# Swapping side chains on a nanobody against an XRE-family regulator

The target is a Streptosporangium transcriptional regulator with an XRE-family helix-turn-helix domain; the sequence here may be only part of the protein. The site is mainly its N-terminal helices, with neighboring loops and the C-terminal tail.

Target sequence: MIDPHIAELLGIDPEAPETRRELRAAERDVRLIEELVRLRRARGLTQAQVAERMSRTQPAVSDFERLGGDPHLSTIRRYALAIGAEVTYVVSELDDPPSGPLEHAGER

Starting nanobody, our first working design: QLQLVESGGGLVQAGGSMRLSCAASHNIENLLVGWHRQAPGKQRELVAKIFDWFTGYADSVKGRFTISRDNTKNTVYLQMNSLKVEDTAVYYCAAFSFMLFKLYWGQGTQVTVSS

A model of the two together, with the target as the first chain:
């Protein structure tokens, strides 16, 4: 749940379907990275070892693990391979279809 | 990590125009980005916001200010037209990450509107 003070500051309705959908999507993204990091640790691999396998720097791996940016899909796949993991995807239909700008009834 | 740097502020005559830029160090297309302002003796207030395909504005600037985004440059703009003395403030760029629940601020740029 988003902090009510932050929601007011940003002028967003934390209960709006669009906002909740974004929050749930963000939670899934965070969980994906957290699961990959947990697996790296479980296999006893350091960030430096993963960086070497990825042909990247250790700071770049650290930044990836801290969600310092919006990683490309290819980066996620290379990290997963470097720790011996595979990420698969499932696409589902939404129960409540998106209505972003289609619901902006004069509020700008 | 994410850094925001505002530019484009300065002195302008009432009735004039000015465009502010907020350059980000990282990709911002999935962030809610906004311009806020703080006039002397007042609380900081949201001026404009952009997220995905929609924008929003404070009533005091509707029709005069336009927020836009260029994702290839990781930059958000605030076009300010028909400026009034009341628009004088320090303008701050802010970005919110739904992923991290984190709000990032720039250092601000001064806009001064003289009559």
């Amino acid at each position: 749940m988003i902090d009510p003070h932050i929601a007011e500051l940003l002028g967003i309705d934390p209960e709006a379907p669009e906002t909740r959908r974004e929050l749930r999507a963000a939670e899934r993204d965070v969980r994906l990275i957290e699961e990959l990091v947990r697996l790296r640790r479980a296999r006893g691999l350091t960030q430096a070892q993963v960086a070497e396998r990825m042909s990247r720097t250790q700071p770049a791996v650290s930044d990836f693990e801290r969600l310092g940016g919006d990683p490309h899909l290819s980066t996620i796949r290379r990290y997963a391979l470097a720790i011996g993991a595979e990420v698969t995807y499932v696409v589902s239909e939404l129960d409540d279809p998106p209505s972003g700008p289609l619901e902006h009834a004069g509020e700008r | 990590q994410l850094q925001l740097v505002e530019s484009g502020g300065g002195l302008v005559q009432a009735g004039g125009s000015m465009r502010l830029s907020c350059a980000a160090s990282h990709n911002i297309e999935n962030l809610l980005v906004g311009w806020h302002r703080q006039a002397p003796g007042k609380q900081r207030e949201l001026v404009a916001k952009i997220f995905d395909w929609f924008t929003g504005y404070a009533d005091s600037v509707k029709g005069r200010f336009t927020i836009s985004r260029d994702n290839t440059k990781n930059t958000v703009y605030l076009q300010m037209n028909s400026l009034k003395v009341e628009d004088t403030a320090v303008y701050y760029c802010a970005a919110f990450s739904f992923m991290l629940f984190k709000l990032y601020w720039g250092q601000g740029t001064q806009v001064t509107v003289s009559s």

Numbering is sequential along each chain and follows no antibody scheme. All structures and outcomes here are computed, so take them as plausible predictions that no measurement has checked.

## Step 1: F to E at position 98

In CDR3, F98 lies against target I12, E22 and L23. The predicted affinity with glutamate trails that of the working design. The model cannot place this variant reliably; a negative charge probably suits neither the hydrophobic neighbors nor target E22.

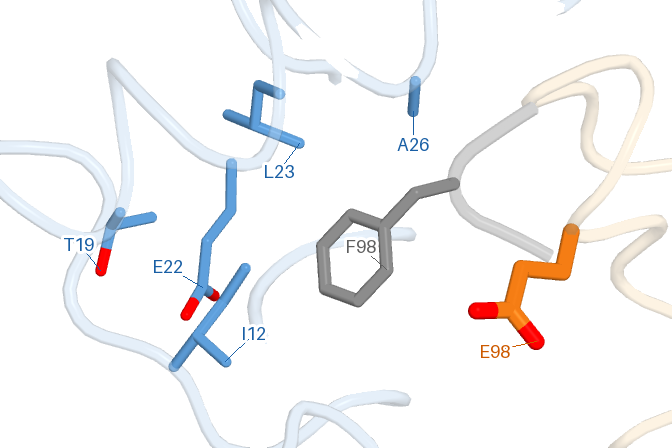
F to E at position 98, old side chain gray and new orange, with target I12, E22 and L23 in blue. Dashes in these pictures mark polar contacts in a single prediction; only those that persist from model to model count as bonds in the text.

## Step 2: F to L at position 96

F96, also in CDR3, nestles against target I2, I6 and L10. When you put leucine there, predicted affinity falls. No dependable pose emerges, but leucine may be too small to cover this hydrophobic patch.

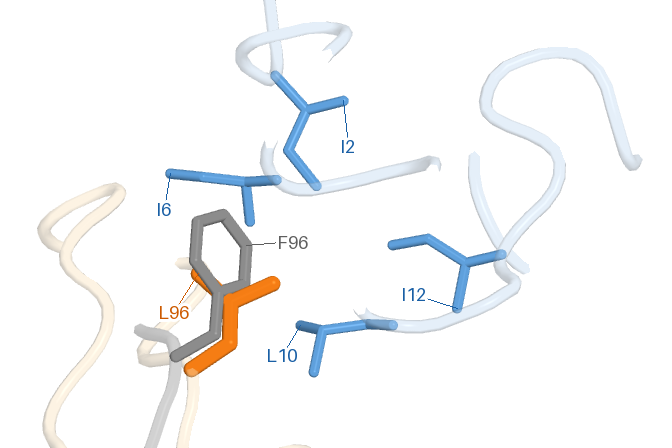
F to L at position 96, with target I2, I6, L10 and I12.

## Step 3: L to A at position 32 and G to Y at position 56

L32 in CDR1 rests on target L10, while G56 in CDR2 grazes target R108. Relative to the working design, modelled binding deteriorates. The complex is uncertain, and either lost packing or added bulk could be responsible.

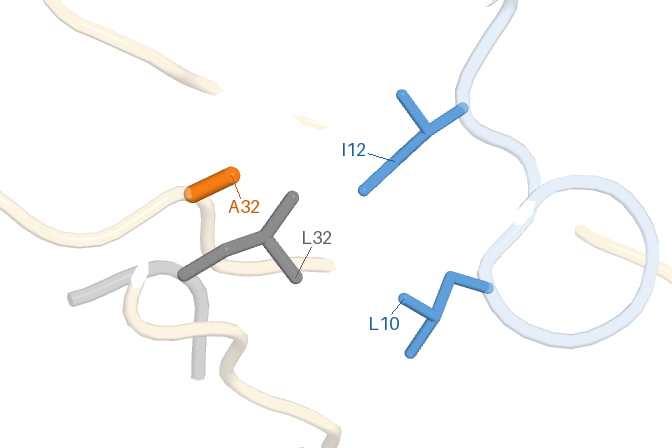
L to A at position 32, with target L10 and I12.

## Step 4: F to L at position 96 and M to L at position 99

F96 covers target I2, I6 and L10, and its CDR3 neighbor M99 meets target D29 and L67. The computed effect of the pair is unfavorable for binding. There is no trustworthy pose to inspect, though leucine at 96 already hurts alone and could account for the loss.

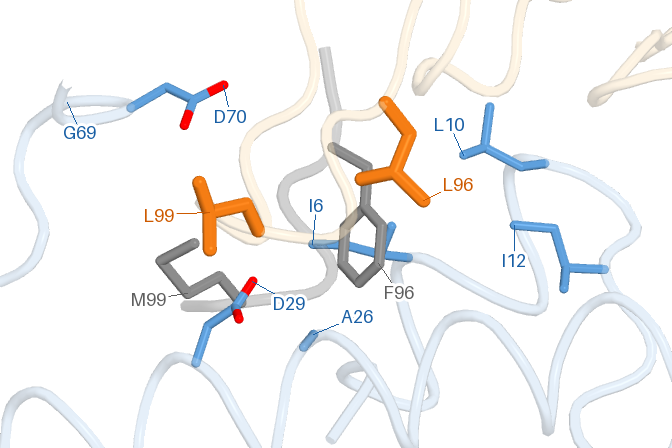
F to L at position 96 and M to L at position 99, with target I6, L10, A26 and D29.

## Step 5: F to Y at position 96

This swap adds a hydroxyl to the ring facing target I2, I6 and L10. The model expects binding to hold about level, and phenylalanine stays. Tyrosine keeps the same partners, although binder M99 loses target D29. Set beside leucine, this suggests the patch needs a broad aromatic face.

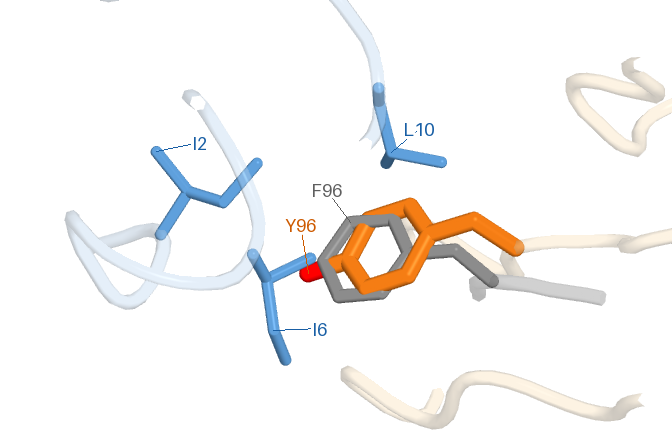
F to Y at position 96, with target I2, I6 and L10.

## Step 6: F to I at position 54 and Y to M at position 57

In CDR2, F54 has no consistent partner, and Y57 leans on target R108. The pair's predicted affinity roughly equals that of the working design, so neither swap is kept. Isoleucine brushes target E18 and methionine makes no lasting contact, suggesting that the contact with target R108 matters little.

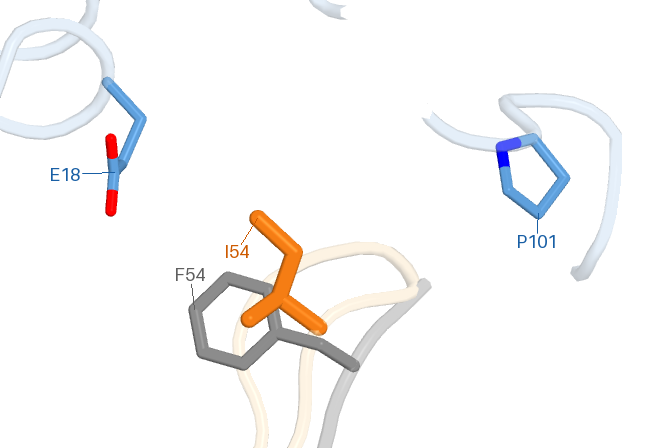
F to I at position 54, with target E18 and P101.

## Step 7: K to I at position 49

K49 in CDR2 hydrogen-bonds to the backbone of target G11. When you put in isoleucine, predicted affinity drops. The geometry is unresolved, but a hydrocarbon side chain cannot donate that bond, which is the likely cost.

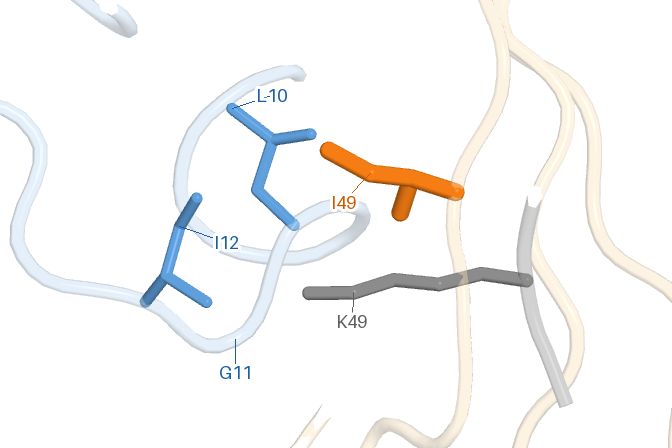
K to I at position 49, with target L10, G11 and I12.

## Step 8: F to G at position 54

This swap removes a CDR2 ring that has no steady hold on the target. Modelled binding improves, and G54 joins the working design. Glycine only skims target E103, too little to explain the gain; shedding bulk may help the loop settle beside the target's tail.

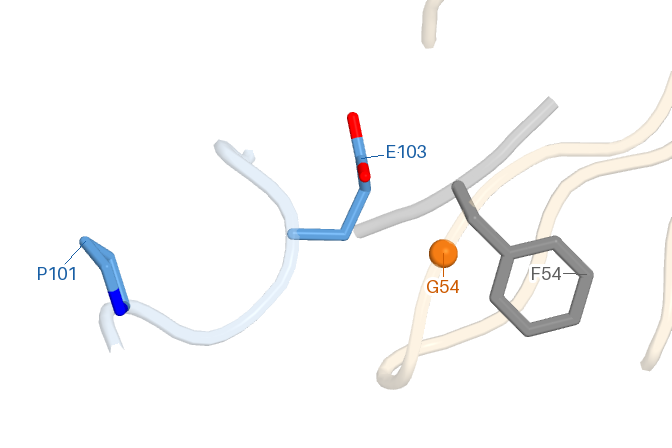
F to G at position 54, with target P101 and E103.

## Step 9: W to G at position 53 and M to A at position 99

W53 in CDR2 lies against target E18 and L102, and binder M99 now meets target A26, D29 and V30. The computed effect on binding is unfavorable. No clear pose results. Both swaps remove packing surface, a likely cause, but their shares cannot be separated.

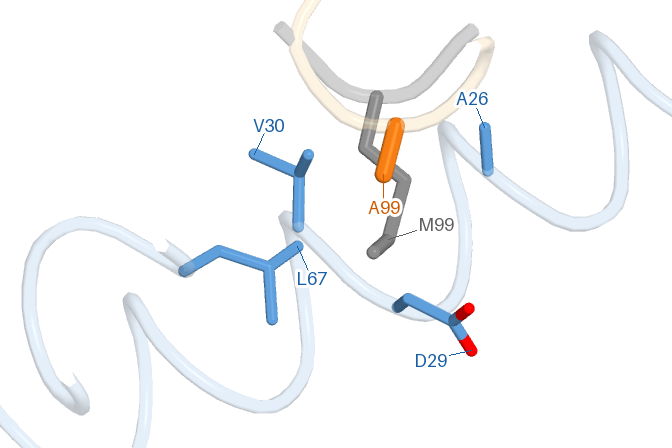
M to A at position 99, with target A26, D29, V30 and L67.

## Step 10: F to K at position 101

F101 in CDR3 sits against target L23. For lysine, the model expects binding to rise sharply, and the swap is carried forward. K101 forms a salt bridge with target E27, so complementing this acidic helix is the likely benefit.

Elsewhere, binder N30 settles against target D70, binder K49 hydrogen-bonds to the backbone of target L10, and the backbone of binder T55 bonds to target H104. Binder L32, H36 and F98 lose their contacts with target L10, L9 and I12, respectively.

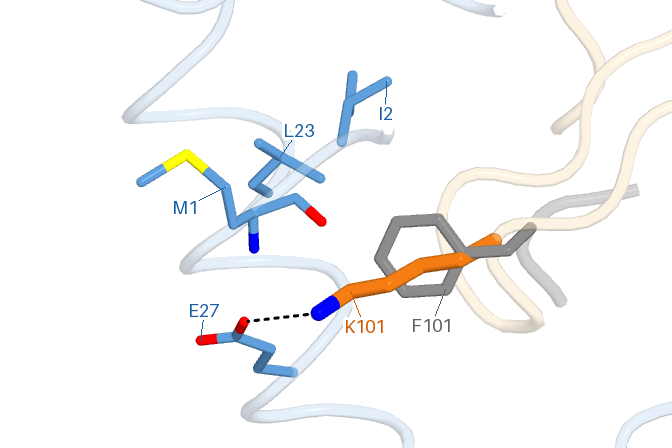
F to K at position 101, with target M1, I2, L23 and E27.

## Step 11: L to W at position 103

L103 in CDR3 contacts target I6. The predicted affinity with tryptophan trails that of the working design by a wide margin. The model finds no convincing arrangement; the indole may be too large to fit against this helix.

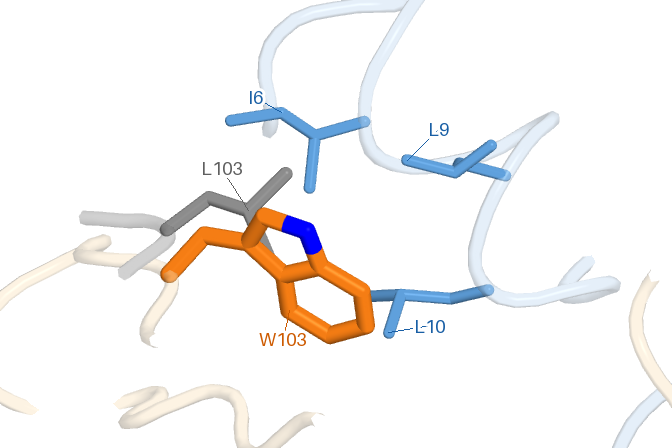
L to W at position 103, with target I6, L9 and L10.

## Step 12: N to S at position 30

N30 in CDR1 touches target D70 and hydrogen-bonds to it. When you put in serine, predicted affinity rises, and S30 is kept. It stays against target D70 without that bond, while binder H26 gains a hydrogen bond to target D63. A shorter side chain may let CDR1 seat better.

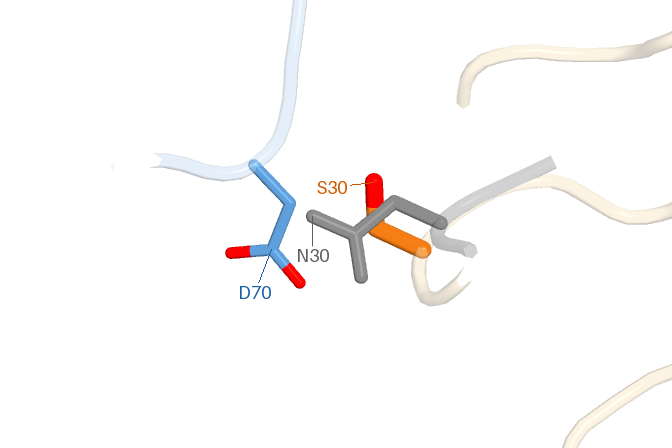
N to S at position 30, with target D70.

## Step 13: F to K at position 96

Lysine replaces the ring covering target I2, I6 and L10. Relative to the working design, modelled binding deteriorates severely. No reliable structure comes out, but losing the ring and pressing a charge onto hydrophobic residues would both plausibly be costly.

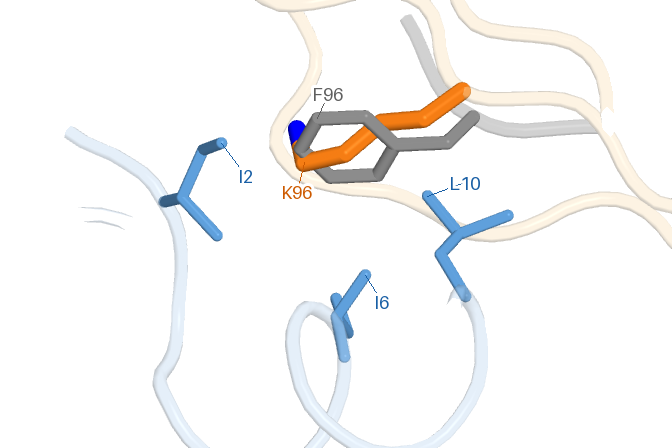
F to K at position 96, with target I2, I6 and L10.

## Step 14: S to T at position 30 and G to L at position 54

Binder S30 contacts target D70, and binder G54 just reaches target H104. The computed effect is unfavorable for binding. Threonine still meets target D70, leucine grazes target L102, and binder W53 loses contact with target E22. Renewed bulk at 54 may disturb CDR2, though threonine could also contribute.

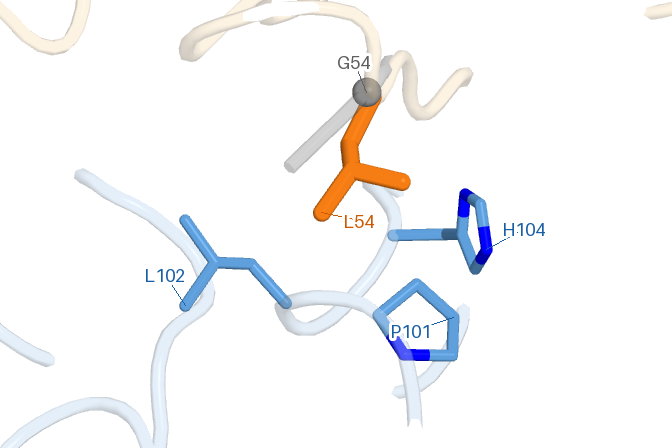
G to L at position 54, with target P101, L102 and H104.

## Step 15: L to Y at position 31 and F to H at position 51

L31 in CDR1 has no stable partner, and F51 in CDR2 lies against target E22. For this pair, the model expects binding to rise, and both swaps enter the working design.

Tyrosine lightly brushes the target loop from L67 to D70, and histidine keeps the contact with target E22. The backbones of binder N27, E29 and S30 gain hydrogen bonds to target D70. Tyrosine may help position CDR1, and a polar ring may suit the glutamate better, but this step cannot divide the credit.

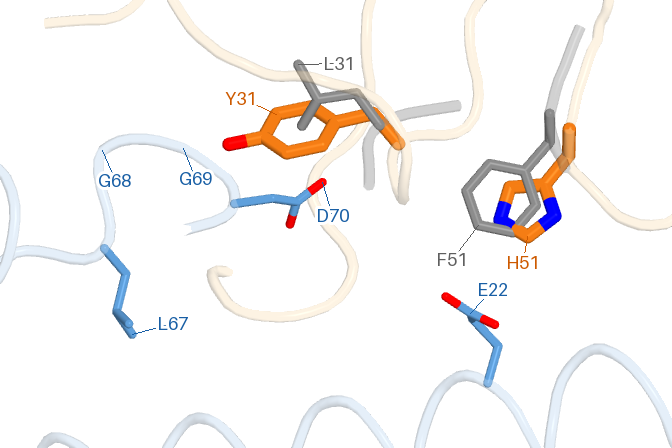
L to Y at position 31 and F to H at position 51, with target E22 and L67 through D70.

## Step 16: G to P at position 54

Binder G54 now skims target L102, A105 and G106. The predicted affinity with proline about equals that of the working design, so glycine stays. Proline makes glancing contact with target H104 and G106. Since so rigid a residue is tolerated, compactness probably matters more here than flexibility.

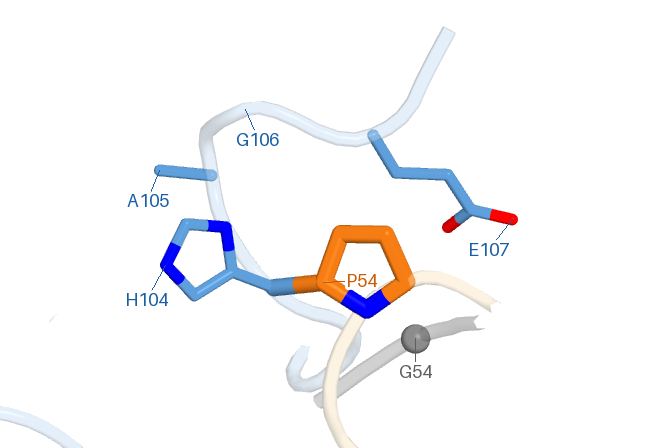
G to P at position 54, with target H104 through E107.

## Step 17: Y to T at position 31

Binder Y31 lies lightly along target L67 to D70. When you put in threonine, predicted affinity falls. Threonine finds no steady partner, and the backbone of binder E29 loses its bond to target D70, although binder H26 picks up target G69. The tyrosine seems to support CDR1 more than its faint contacts suggest.

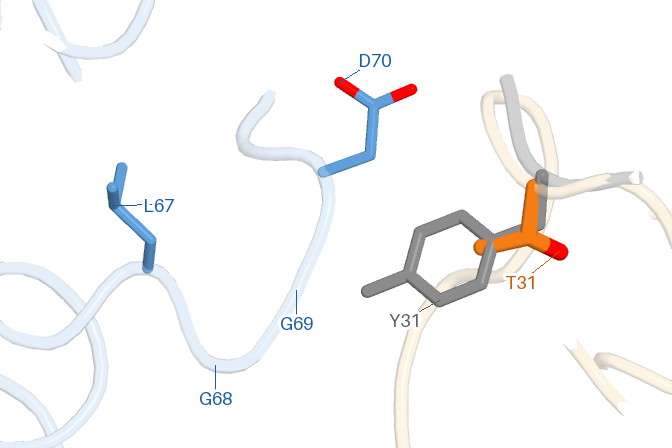
Y to T at position 31, with target L67 through D70.

## Step 18: M to L at position 99

Binder M99 fits against target A26, V30 and L67. The computed effect of leucine is strongly unfavorable for binding. It meets target A26, D29 and L67 in a shifted pose. Binder H26 loses target D63 and G68, and binder N27 loses its backbone bond to target D70. Branched leucine probably cannot reach in as methionine does, and the resulting shift may unseat CDR1.

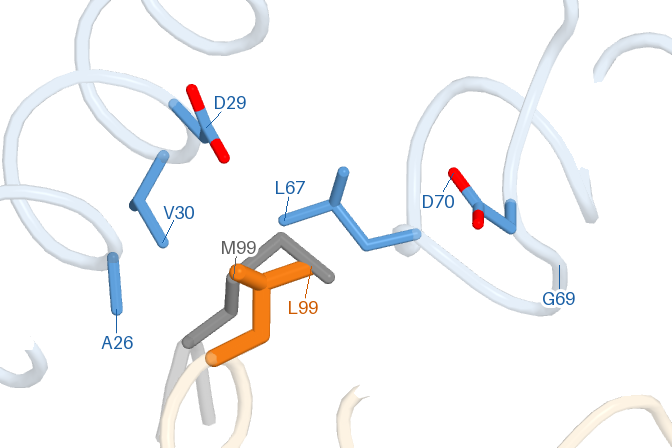
M to L at position 99, with target A26, D29, V30 and L67.

## The resulting design

The best design of the series combines N to S at position 30, L to Y at 31, F to H at 51, F to G at 54 and F to K at 101. It is predicted to bind far better than the start, and its interface is modelled with confidence.

Final sequence: QLQLVESGGGLVQAGGSMRLSCAASHNIESYLVGWHRQAPGKQRELVAKIHDWGTGYADSVKGRFTISRDNTKNTVYLQMNSLKVEDTAVYYCAAFSFMLKKLYWGQGTQVTVSS

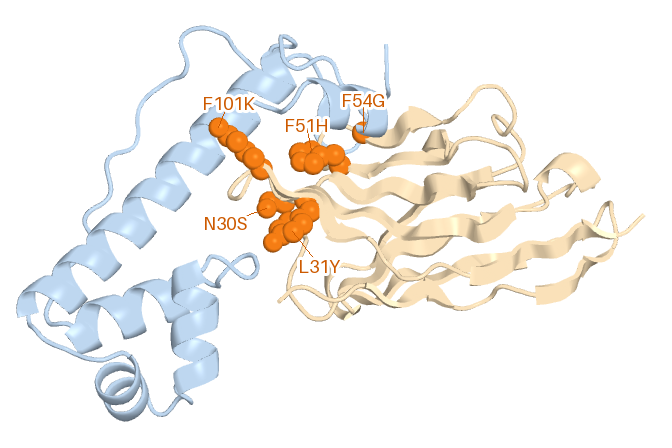
The whole complex, with the target pale blue, the binder pale orange and side chains that differ from the start as orange spheres.

## What this target wants from a binder

The predictions favor a closely fitted hydrophobic center in CDR3. That means an aromatic ring at 96 over target I2, I6 and L10, phenylalanine at 98 against target I2, E22 and L23, and methionine at 99 reaching target A26, V30 and L67.

Around that center they favor polar groups. Lysine at 49 bonds to the backbone of target G11. Lysine at 101 is much preferred to phenylalanine, though its salt bridge to target E27 is absent from the final model, where it rests on target M1. In CDR1, serine at 30 and tyrosine at 31 accompany a hydrogen-bond network around target D70. In CDR2, histidine at 51 and tryptophan at 53 provide packing, though neither is tested alone, and 54 is best kept compact.

They argue against glutamate at 98, lysine or leucine at 96, leucine at 99, isoleucine at 49 and tryptophan in place of leucine at 103. On this surface, hydrophobic character alone appears insufficient: the side chain also needs the size and shape to fit.